Shaping a nanobody against S-adenosylmethionine decarboxylase proenzyme

The target, S-adenosylmethionine decarboxylase proenzyme from Cellulomonadaceae, has this sequence: MPTDQVNRNLVYVFDVSGGDPALLDDETTVRTCIAQVVDRAGLTPLGETSHRFAPQGFSMATLLAESHLAVHTWPEEGTAYLTLTTCRAPSSGSFEEDTRSLLRETFSAAGVTVRTLL

The starting binder, a 118-residue nanobody (VHH), has this one: QVQLQESGGGLVQAGGSLRLSCAASGSLSSYSNTGWYRQAPGKEREFVAAISRRGVTFYADSVKGRFTISRDNAKNTVYLQMNSLKPEDTAVYYCAVTERPKEPPTYWGQGTQVTVSS

Co-folded model of the target and the binder:
């Protein structure tokens, strides 16, 4: 189909539910997961900013070449979401399912859903 | 809107134990977290322990394994069991509630003094 046009504003939102509070509150676990998502998407990280909340919760935004990724966790609720913006769909048709599986395993979650804008 | 009253502070020798109570004037079920914070002279107030609406507990690294937070919903009361106390635990201990995740506490108690002698 129309592969000549790049949609510079593709957005994926992954919603984690029923996750393990300890894993969702663990900065190293979240950072490792983000690195894997970025690598699987074939994107180049340029920098990040993060915040660790008290009593709990972690937020991080990663600047990518021409895009970005953000993650927010709510350990007390067992939830998180990850938003990935990209210039084009990943070349693999399995990216969405592979990323859902990674998030589910990483956080021992009951479920992960994905939504796509555009 | 909720009023919080701490009790149970006092003077204790190092290695000893104390149990703090925080009585609330109403239900704690609508708050994201109820927890304990402390402030030593000349220092900023710091997080100690929290229990979420769903009963998930969180602790500062400095107190993990020594302090246990618990809640009695029927009595609208939160407890902090402090074991193996150290002089560094000397502080005014405050009970506080957080209305929404990732926000600072909204309502505070008046505090109870804990003094740990060597």
């Amino acid at each position: 189909m129309p592969t000549d046009q790049v949609n510079r504003n593709l957005v994926y939102v992954f919603d984690v539910s029923g996750g393990d509070p300890a894993l969702l509150d663990d900065e190293t676990t979240v950072r490792t997961c983000i690195a894997q998502v970025v690598d699987r998407a074939g994107l180049t990280p340029l920098g990040e900013t993060s915040h660790r909340f008290a009593p709990q919760g972690f937020s991080m935004a990663t600047l990518l070449a021409e895009s970005h990724l953000a993650v927010h966790t709510w350990p007390e609720e067992g939830t998180a979401y990850l938003t990935l913006t990209t210039c084009r769909a990943p070349s693999s048709g399995s990216f969405e399912e592979d990323t859902r599986s990674l998030l589910r395993e990483t956080f021992s979650a009951a479920g992960v859903t994905v939504r796509t804008l555009l | 809107q909720v009023q919080l009253q701490e009790s149970g502070g006092g003077l204790v020798q190092a290695g000893g134990s104390l149990r703090l109570s925080c009585a609330a004037s109403g239900s704690l079920s609508s708050y994201s977290n109820t927890g304990w914070y402390r402030q030593a002279p000349g220092k900023e107030r710091e997080f100690v322990a929290a229990i979420s609406r769903r009963g998930v507990t969180f602790y500062a690294d400095s107190v993990k394994g020594r302090f246990t937070i618990s809640r009695d919903n029927a009595k609208n009361t939160v407890y902090l069991q402090m074991n193996s106390l150290k002089p560094e635990d000397t502080a005014v201990y405050y009970c506080a509630v957080t209305e929404r995740p990732k926000e600072p506490p909204t309502y505070w108690g008046q505090g109870t003094q804990v003094t740990v002698s060597s």

Residues are numbered sequentially along each chain, not by an antibody scheme. Every structure and every effect on binding described here is computed, not measured.

The site on the target includes a loop from F53 to G57, strand residues S59, T73 and W74, and helical residues P21, D25, P75, E76 and E77. It offers both nonpolar rings and acidic side chains.

The nanobody meets the loop with N33 of CDR1, framework residue F47 and A50 of CDR2. Further along CDR2, S52 lies against the target's E76, R53 and R54 form salt bridges with E77, V56 touches P21, and F58 rests among D25, Q56, P75 and E76. From CDR3, P101 and K102 reach the target's W74. All mutations are in the nanobody, and each round is made from and compared with the current lead, initially the starting design.

Round 1 combines S32G, A50E, S52L and K102F, and the variant ranks far lower. It cannot be placed on the target with confidence, so only the old contacts offer clues. Glutamate puts a charge where the small A50 meets the target's P55, and leucine adds bulk beside E76. Phenylalanine cannot make the hydrogen bonds from K102 to the target's S59 and T73 backbone. Any of these could be costly.

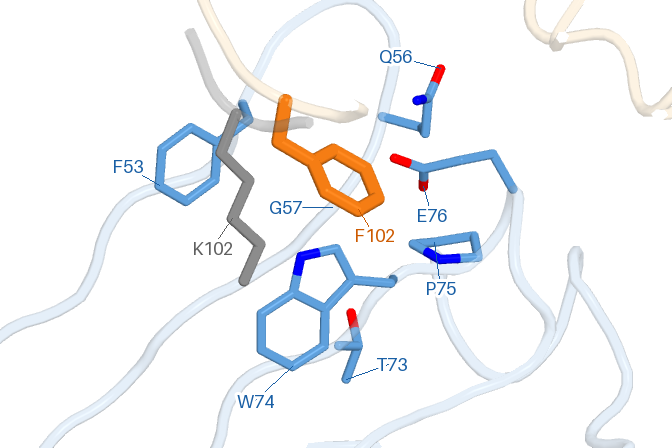
K102F, laid onto the earlier design's pose near the target's F53, T73 and W74, with the old side chain gray, the new one orange and target residues blue. Here and below, any dashes link polar atoms that lie close in one sampled model; the discussion ignores those that don't recur across predictions.

Round 2 tries S32D and F58M. Predicted binding is much weaker, and no reliable complex emerges. S32 only grazes the target's E76, but aspartate there would bring like charges together. Methionine, meanwhile, replaces the broad, rigid ring of the nanobody's F58 with a flexible chain. The round cannot separate these explanations.

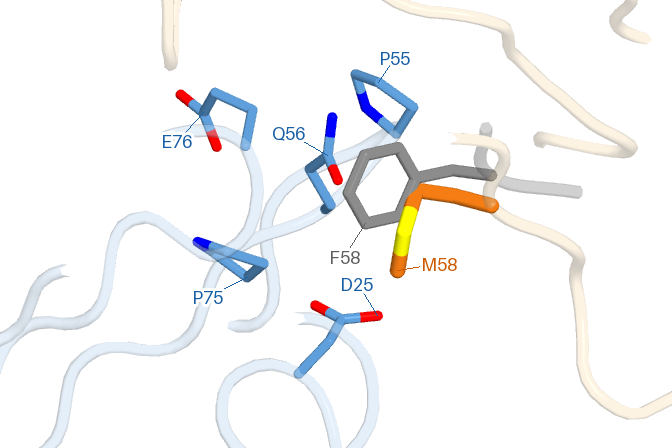
F58M among the target's D25, P55, Q56, P75 and E76.

Round 3 makes V56I, R100P, P101G and K102H, giving a design expected to be a weaker binder. I56 still touches the target's P21, and position 100 has no lasting contact in either form. Glycine gives up most of the packing of P101 on the target's W74. H102 keeps the lysine's contacts with F53, W74 and the T73 backbone but not its bond to S59, and the nanobody's F58 leaves D25. Moving a proline and adding a glycine may also reshape CDR3.

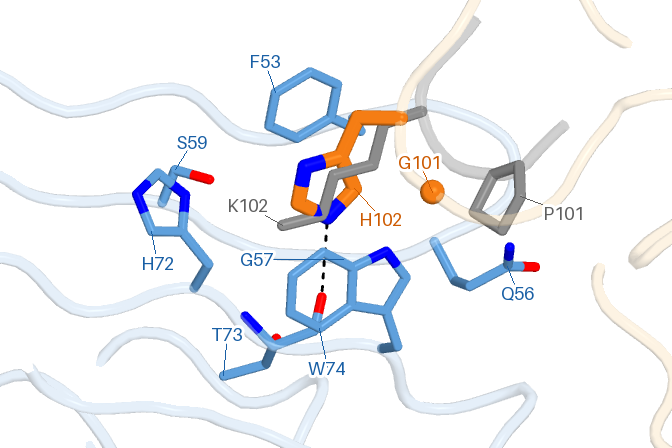
K102H and P101G near the target's F53, S59, T73 and W74.

With N33L and R53G, round 4 ranks lower. Leucine still lies against the target's P55 but lacks the amide that bonds to Q56, and glycine removes a salt bridge to E77. The nanobody's F47, A50 and F58 also lose contact with A54, P55 and D25, respectively. The lost polar links may help seat the whole binding face.

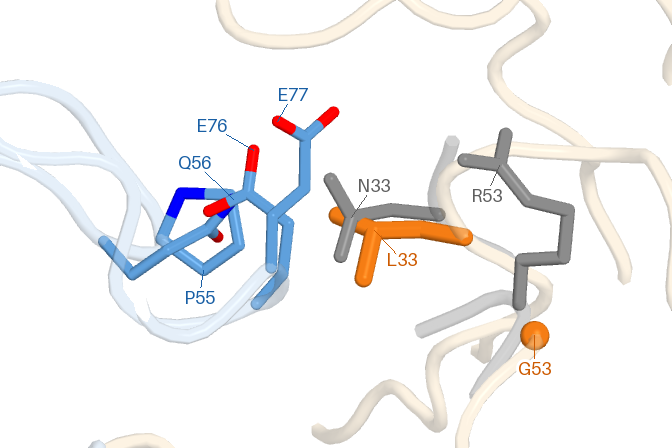
N33L and R53G with the target's P55, Q56, E76 and E77.

Round 5 introduces N33G, R53K, F58R and K102I. Predicted binding is far weaker, with no trustworthy placement. Lysine preserves the charge facing the target's E77, but glycine and isoleucine remove side-chain hydrogen bonding at positions 33 and 102, and arginine displaces the ring at 58. The losses are too many to assign blame.

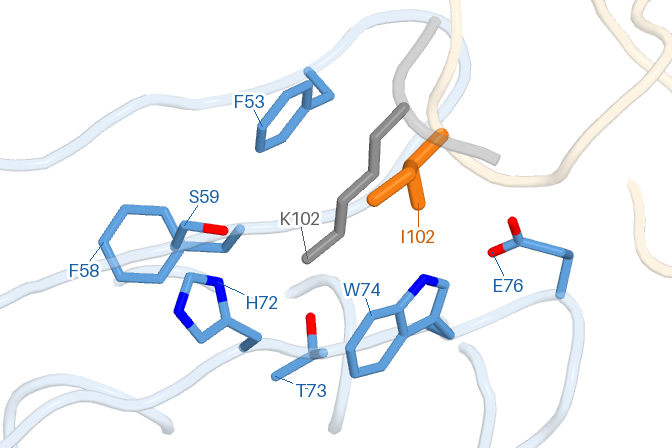
K102I, laid onto the earlier design's pose near the target's F53, S59, T73 and W74.

In round 6, S52K, V56I, F58R and K102Y yield a variant that ranks much lower, again without a dependable complex. New positive charges near the target's D25 and E76 might seem attractive. However, lysine needs far more room than S52, and arginine is a different packing partner from phenylalanine, so fit may matter more than charge.

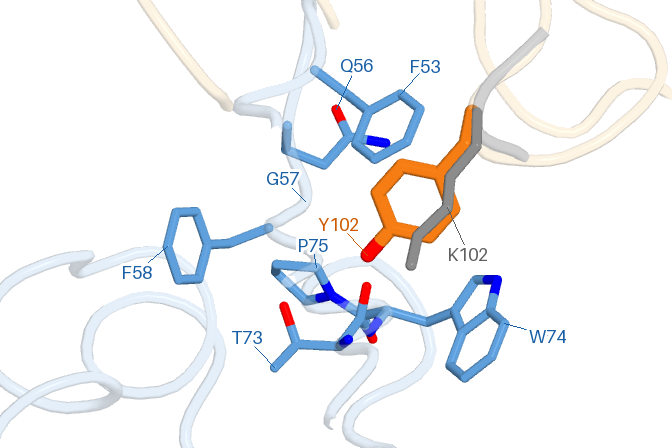
K102Y, laid onto the earlier design's pose near the target's F53, T73 and W74.

Round 7 pairs S32V with T106D, and predicted binding is stronger. Where serine hardly reaches the target's E76, valine packs against it; even a glutamate has nonpolar carbons that a small branched side chain can cover. Position 106 in CDR3 makes no persistent contact before or after, and K102 loses its bond to the target's S59. The new packing is the visible gain, although aspartate could help indirectly. This design becomes the current lead, carrying both mutations forward.

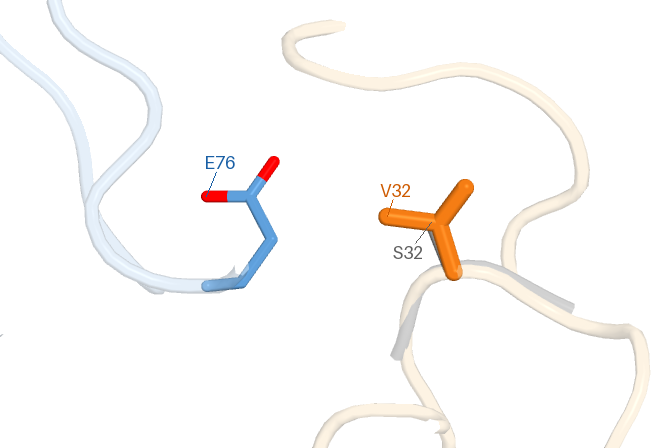
S32V beside the target's E76.

Round 8 makes R54H and K102N, and the result is expected to be a much weaker binder. H54 still touches the target's E77, but a hydrogen bond replaces the salt bridge. The short N102 touches only the target's F53, losing W74 and the T73 backbone. Both residues remain polar, which suggests that polarity alone cannot replace charge or reach.

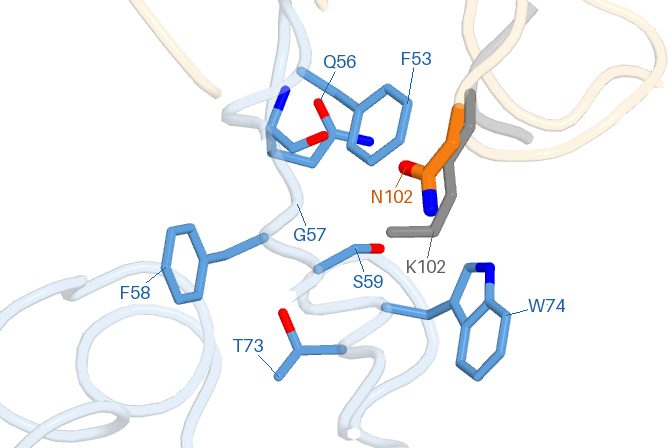
K102N near the target's F53, T73 and W74.

Round 9 tests V56I and K102H, and it ranks lower. Isoleucine reaches the target's E76 as well as P21, histidine retains the contacts with F53, W74 and the T73 backbone, and the nanobody's R54 gains a hydrogen bond to the E77 backbone. These contacts do not explain the decline.

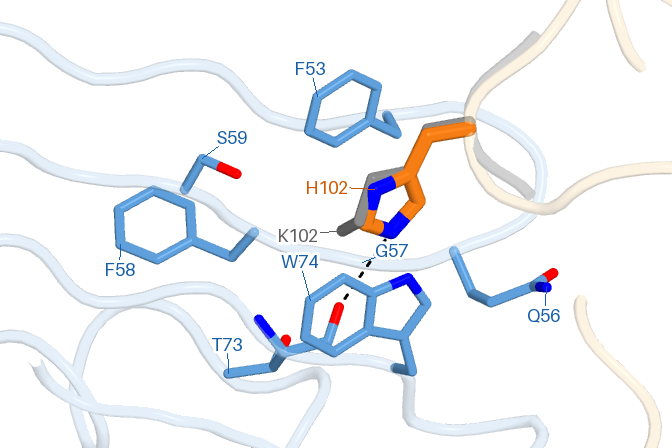
K102H near the target's F53, T73 and W74.

For round 10, with S52G and K102S, predicted binding is much weaker and the nanobody's position is uncertain. Glycine removes the side chain lying against the target's E76. Serine at 102 is probably too short to span F53, W74 and the T73 backbone, as asparagine was.

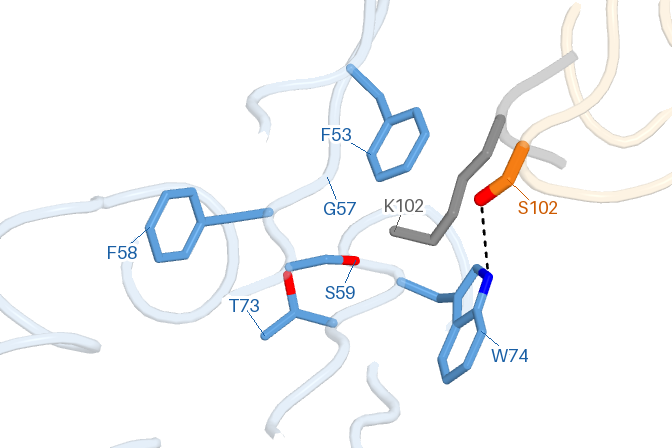
K102S near the target's F53, T73 and W74.

Round 11 brings R53I and F58Y, and the variant ranks far lower. Isoleucine forfeits the salt bridge to the target's E77. Tyrosine hydrogen-bonds to Q56 and touches D25 and P55, but leaves P75 and E76. Elsewhere, the nanobody's N33 gains a bond to E76 and K102 regains S59, while V32 loses its packing and R54 its salt bridge. The new hydrogen bonds apparently cannot make up for a looser hold on the target's P75 to E77 stretch.

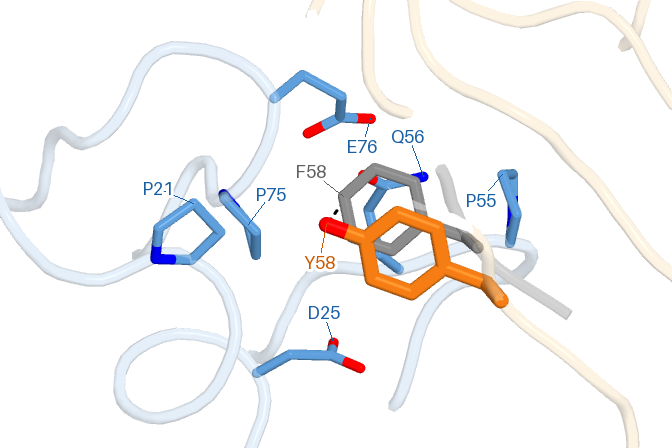
F58Y among the target's D25, P55, Q56, P75 and E76.

Round 12 combines P101S and K102H into a design expected to be a stronger binder. Serine trades the proline's packing on the target's W74 for a hydrogen bond to E76, whose carboxylate suits a hydroxyl donor. Histidine keeps the contacts with F53, W74 and the T73 backbone. Since K102H also appears in lower-ranking variants, the serine or the pairing is a likelier cause than histidine alone. Both mutations join the current lead.

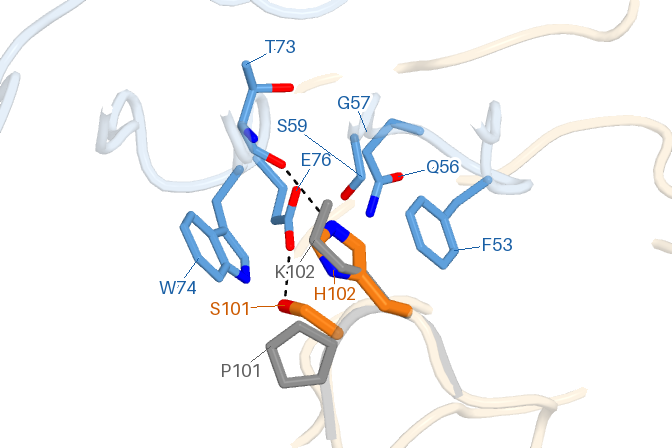
K102H and P101S with the target's F53, T73, W74 and E76.

Round 13 tries R53Y and F58L. It ranks much lower and gives no convincing complex. Tyrosine cannot form the arginine's salt bridge with the target's E77. Leucine is hydrophobic, but probably too small to replace a ring that now spans the target's D25, P55, Q56, P75 and E76.

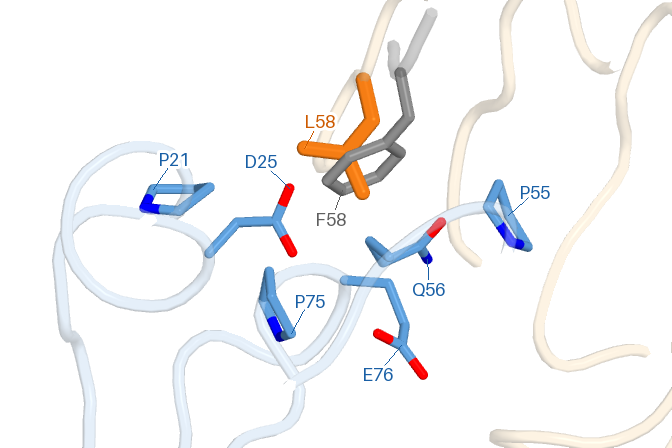
F58L among the target's D25, P55, Q56, P75 and E76.

R54Y and S101F follow in round 14, where predicted binding is far weaker and the placement unreliable. The mutations remove the charge paired with the target's E77 and the hydroxyl bonded to E76. Large aromatic rings seem poor substitutes for these partners of the acidic patch.

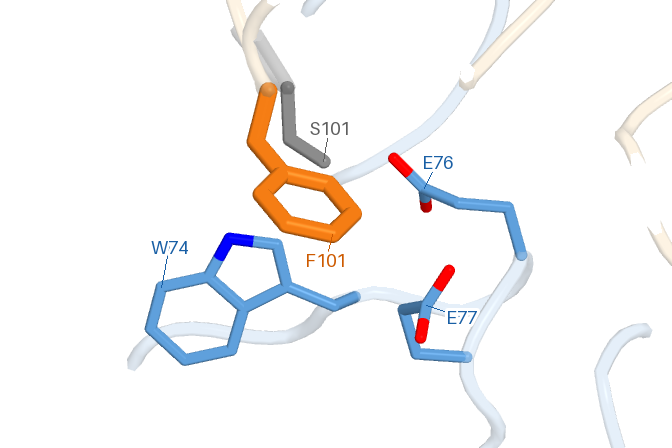
S101F near the target's W74, E76 and E77.

Round 15 puts R54N with F58L, and this variant is expected to be a far weaker binder. There is no dependable model of its contacts. Asparagine is shorter than arginine and offers the target's E77 no charge, while leucine again removes the ring at 58. Either loss may be enough.

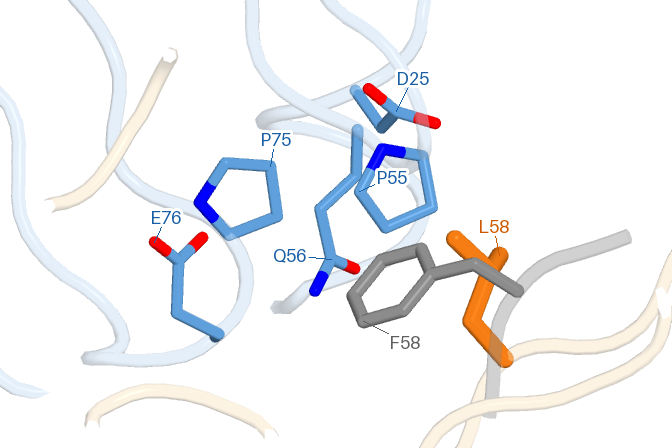
F58L with the target's D25, P55, Q56, P75 and E76.

Round 16 makes S29L, Y31F, V32S and E99L, and it ranks far lower, with no clear binding position. Of the residues replaced, only V32 has a steady contact, against the target's E76. Yet the starting design forms a complex with serine there, so that reversal seems an incomplete explanation. The other mutations may alter the shape of CDR1 or CDR3.

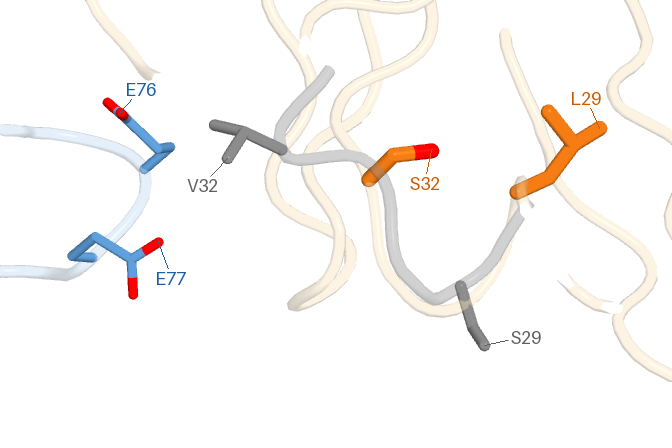
V32S and S29L with the target's E76 and E77.

In round 17, V32W and V56I make predicted binding weaker. Tryptophan hydrogen-bonds to the target's E76 and lies against both E76 and E77. Isoleucine extends from P21 to E76, and the nanobody's S101 gains a bond to W74. The added contacts do not account for the result, though the bulky indole may be hard to accommodate.

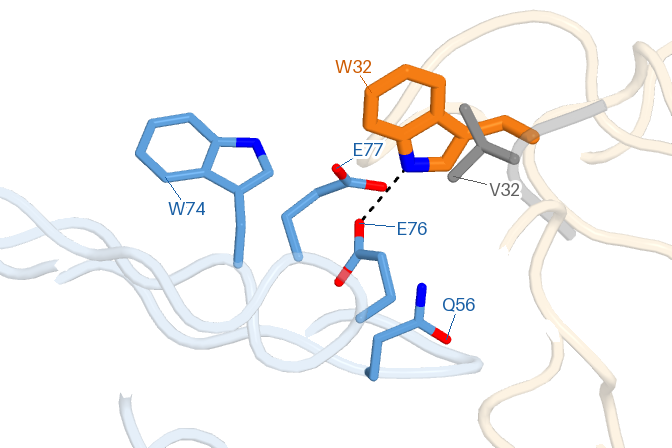
V32W near the target's Q56, W74, E76 and E77.

Round 18 introduces V56I, T98S, E99L and E103R, and the design ranks higher. The extra carbon of isoleucine again lets position 56 touch the target's E76 as well as P21. The CDR3 positions make no lasting contact before or after, but their mutations remove negative charge and add positive charge, which may suit an acidic site. They could also change the loop's shape. V56I has so far appeared only in lower-ranking variants, so it cannot take the credit alone. All four mutations pass into the current lead.

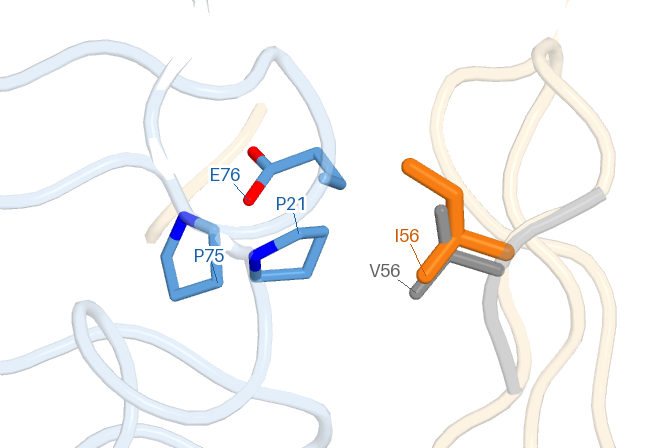
V56I beside the target's P21, P75 and E76.

Round 19 pairs S29L with I56V. Predicted binding is much weaker, and the complex can no longer be modelled confidently. Valine probably gives up the contact with the target's E76, but earlier leads tolerate it. Suspicion therefore falls on S29L, shared with round 16, which may disturb CDR1 even though S29 has no steady contact with the target.

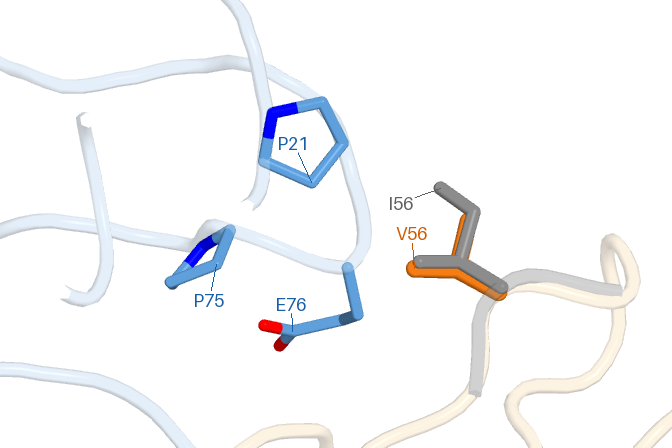
I56V, laid onto the earlier design's pose near the target's P21, P75 and E76.

The best design overall is the one from round 18: QVQLQESGGGLVQAGGSLRLSCAASGSLSSYVNTGWYRQAPGKEREFVAAISRRGITFYADSVKGRFTISRDNAKNTVYLQMNSLKPEDTAVYYCAVSLRSHRPPDYWGQGTQVTVSS

It carries S32V, V56I, T98S, E99L, P101S, K102H, E103R and T106D. It ranks far higher than the starting design, and its interface is predicted with confidence.

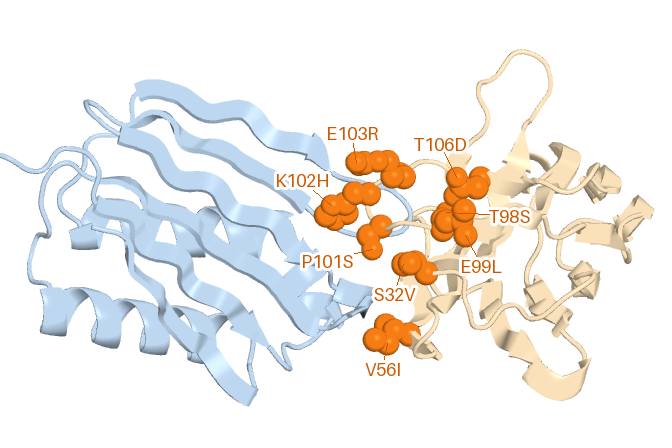
The whole final complex, with the target pale blue, the nanobody pale orange and the side chains that differ from the start as orange spheres.

For this target, the predictions favor a binder that surrounds E76 and E77 with well-fitted partners. The target's E76 takes packing from the nanobody's V32, S52, I56 and F58, and a hydrogen bond from the small hydroxyl side chain of S101. The target's E77 is best served by arginines at 53 and 54. In the final model, R53 forms the salt bridge, while R54 lies against E77 and bonds to its backbone.

Beside this patch, the predictions favor phenylalanine at binder position 58, bridging the target's D25, P55, Q56, P75 and E76, and a branched hydrophobic residue at 56 against P21. The target's loop is held by the amide of N33 on Q56, with F47 and the small A50 against P55. Position 102 needs a side chain, such as histidine or lysine, that can pack on the target's F53 and W74 while bonding to the T73 backbone.

The predictions disfavor replacing F58 or either arginine, putting a short or purely nonpolar residue at 102, adding bulk at 52 or 101, and placing aspartate or tryptophan at 32 or leucine at 29. Each warning rests on mutations made in combination, so none is a firm rule for a single position. Nor do extra contacts guarantee a higher rank: the favored designs add modest packing and hydrogen bonding while keeping their hold on both the loop and the acidic patch.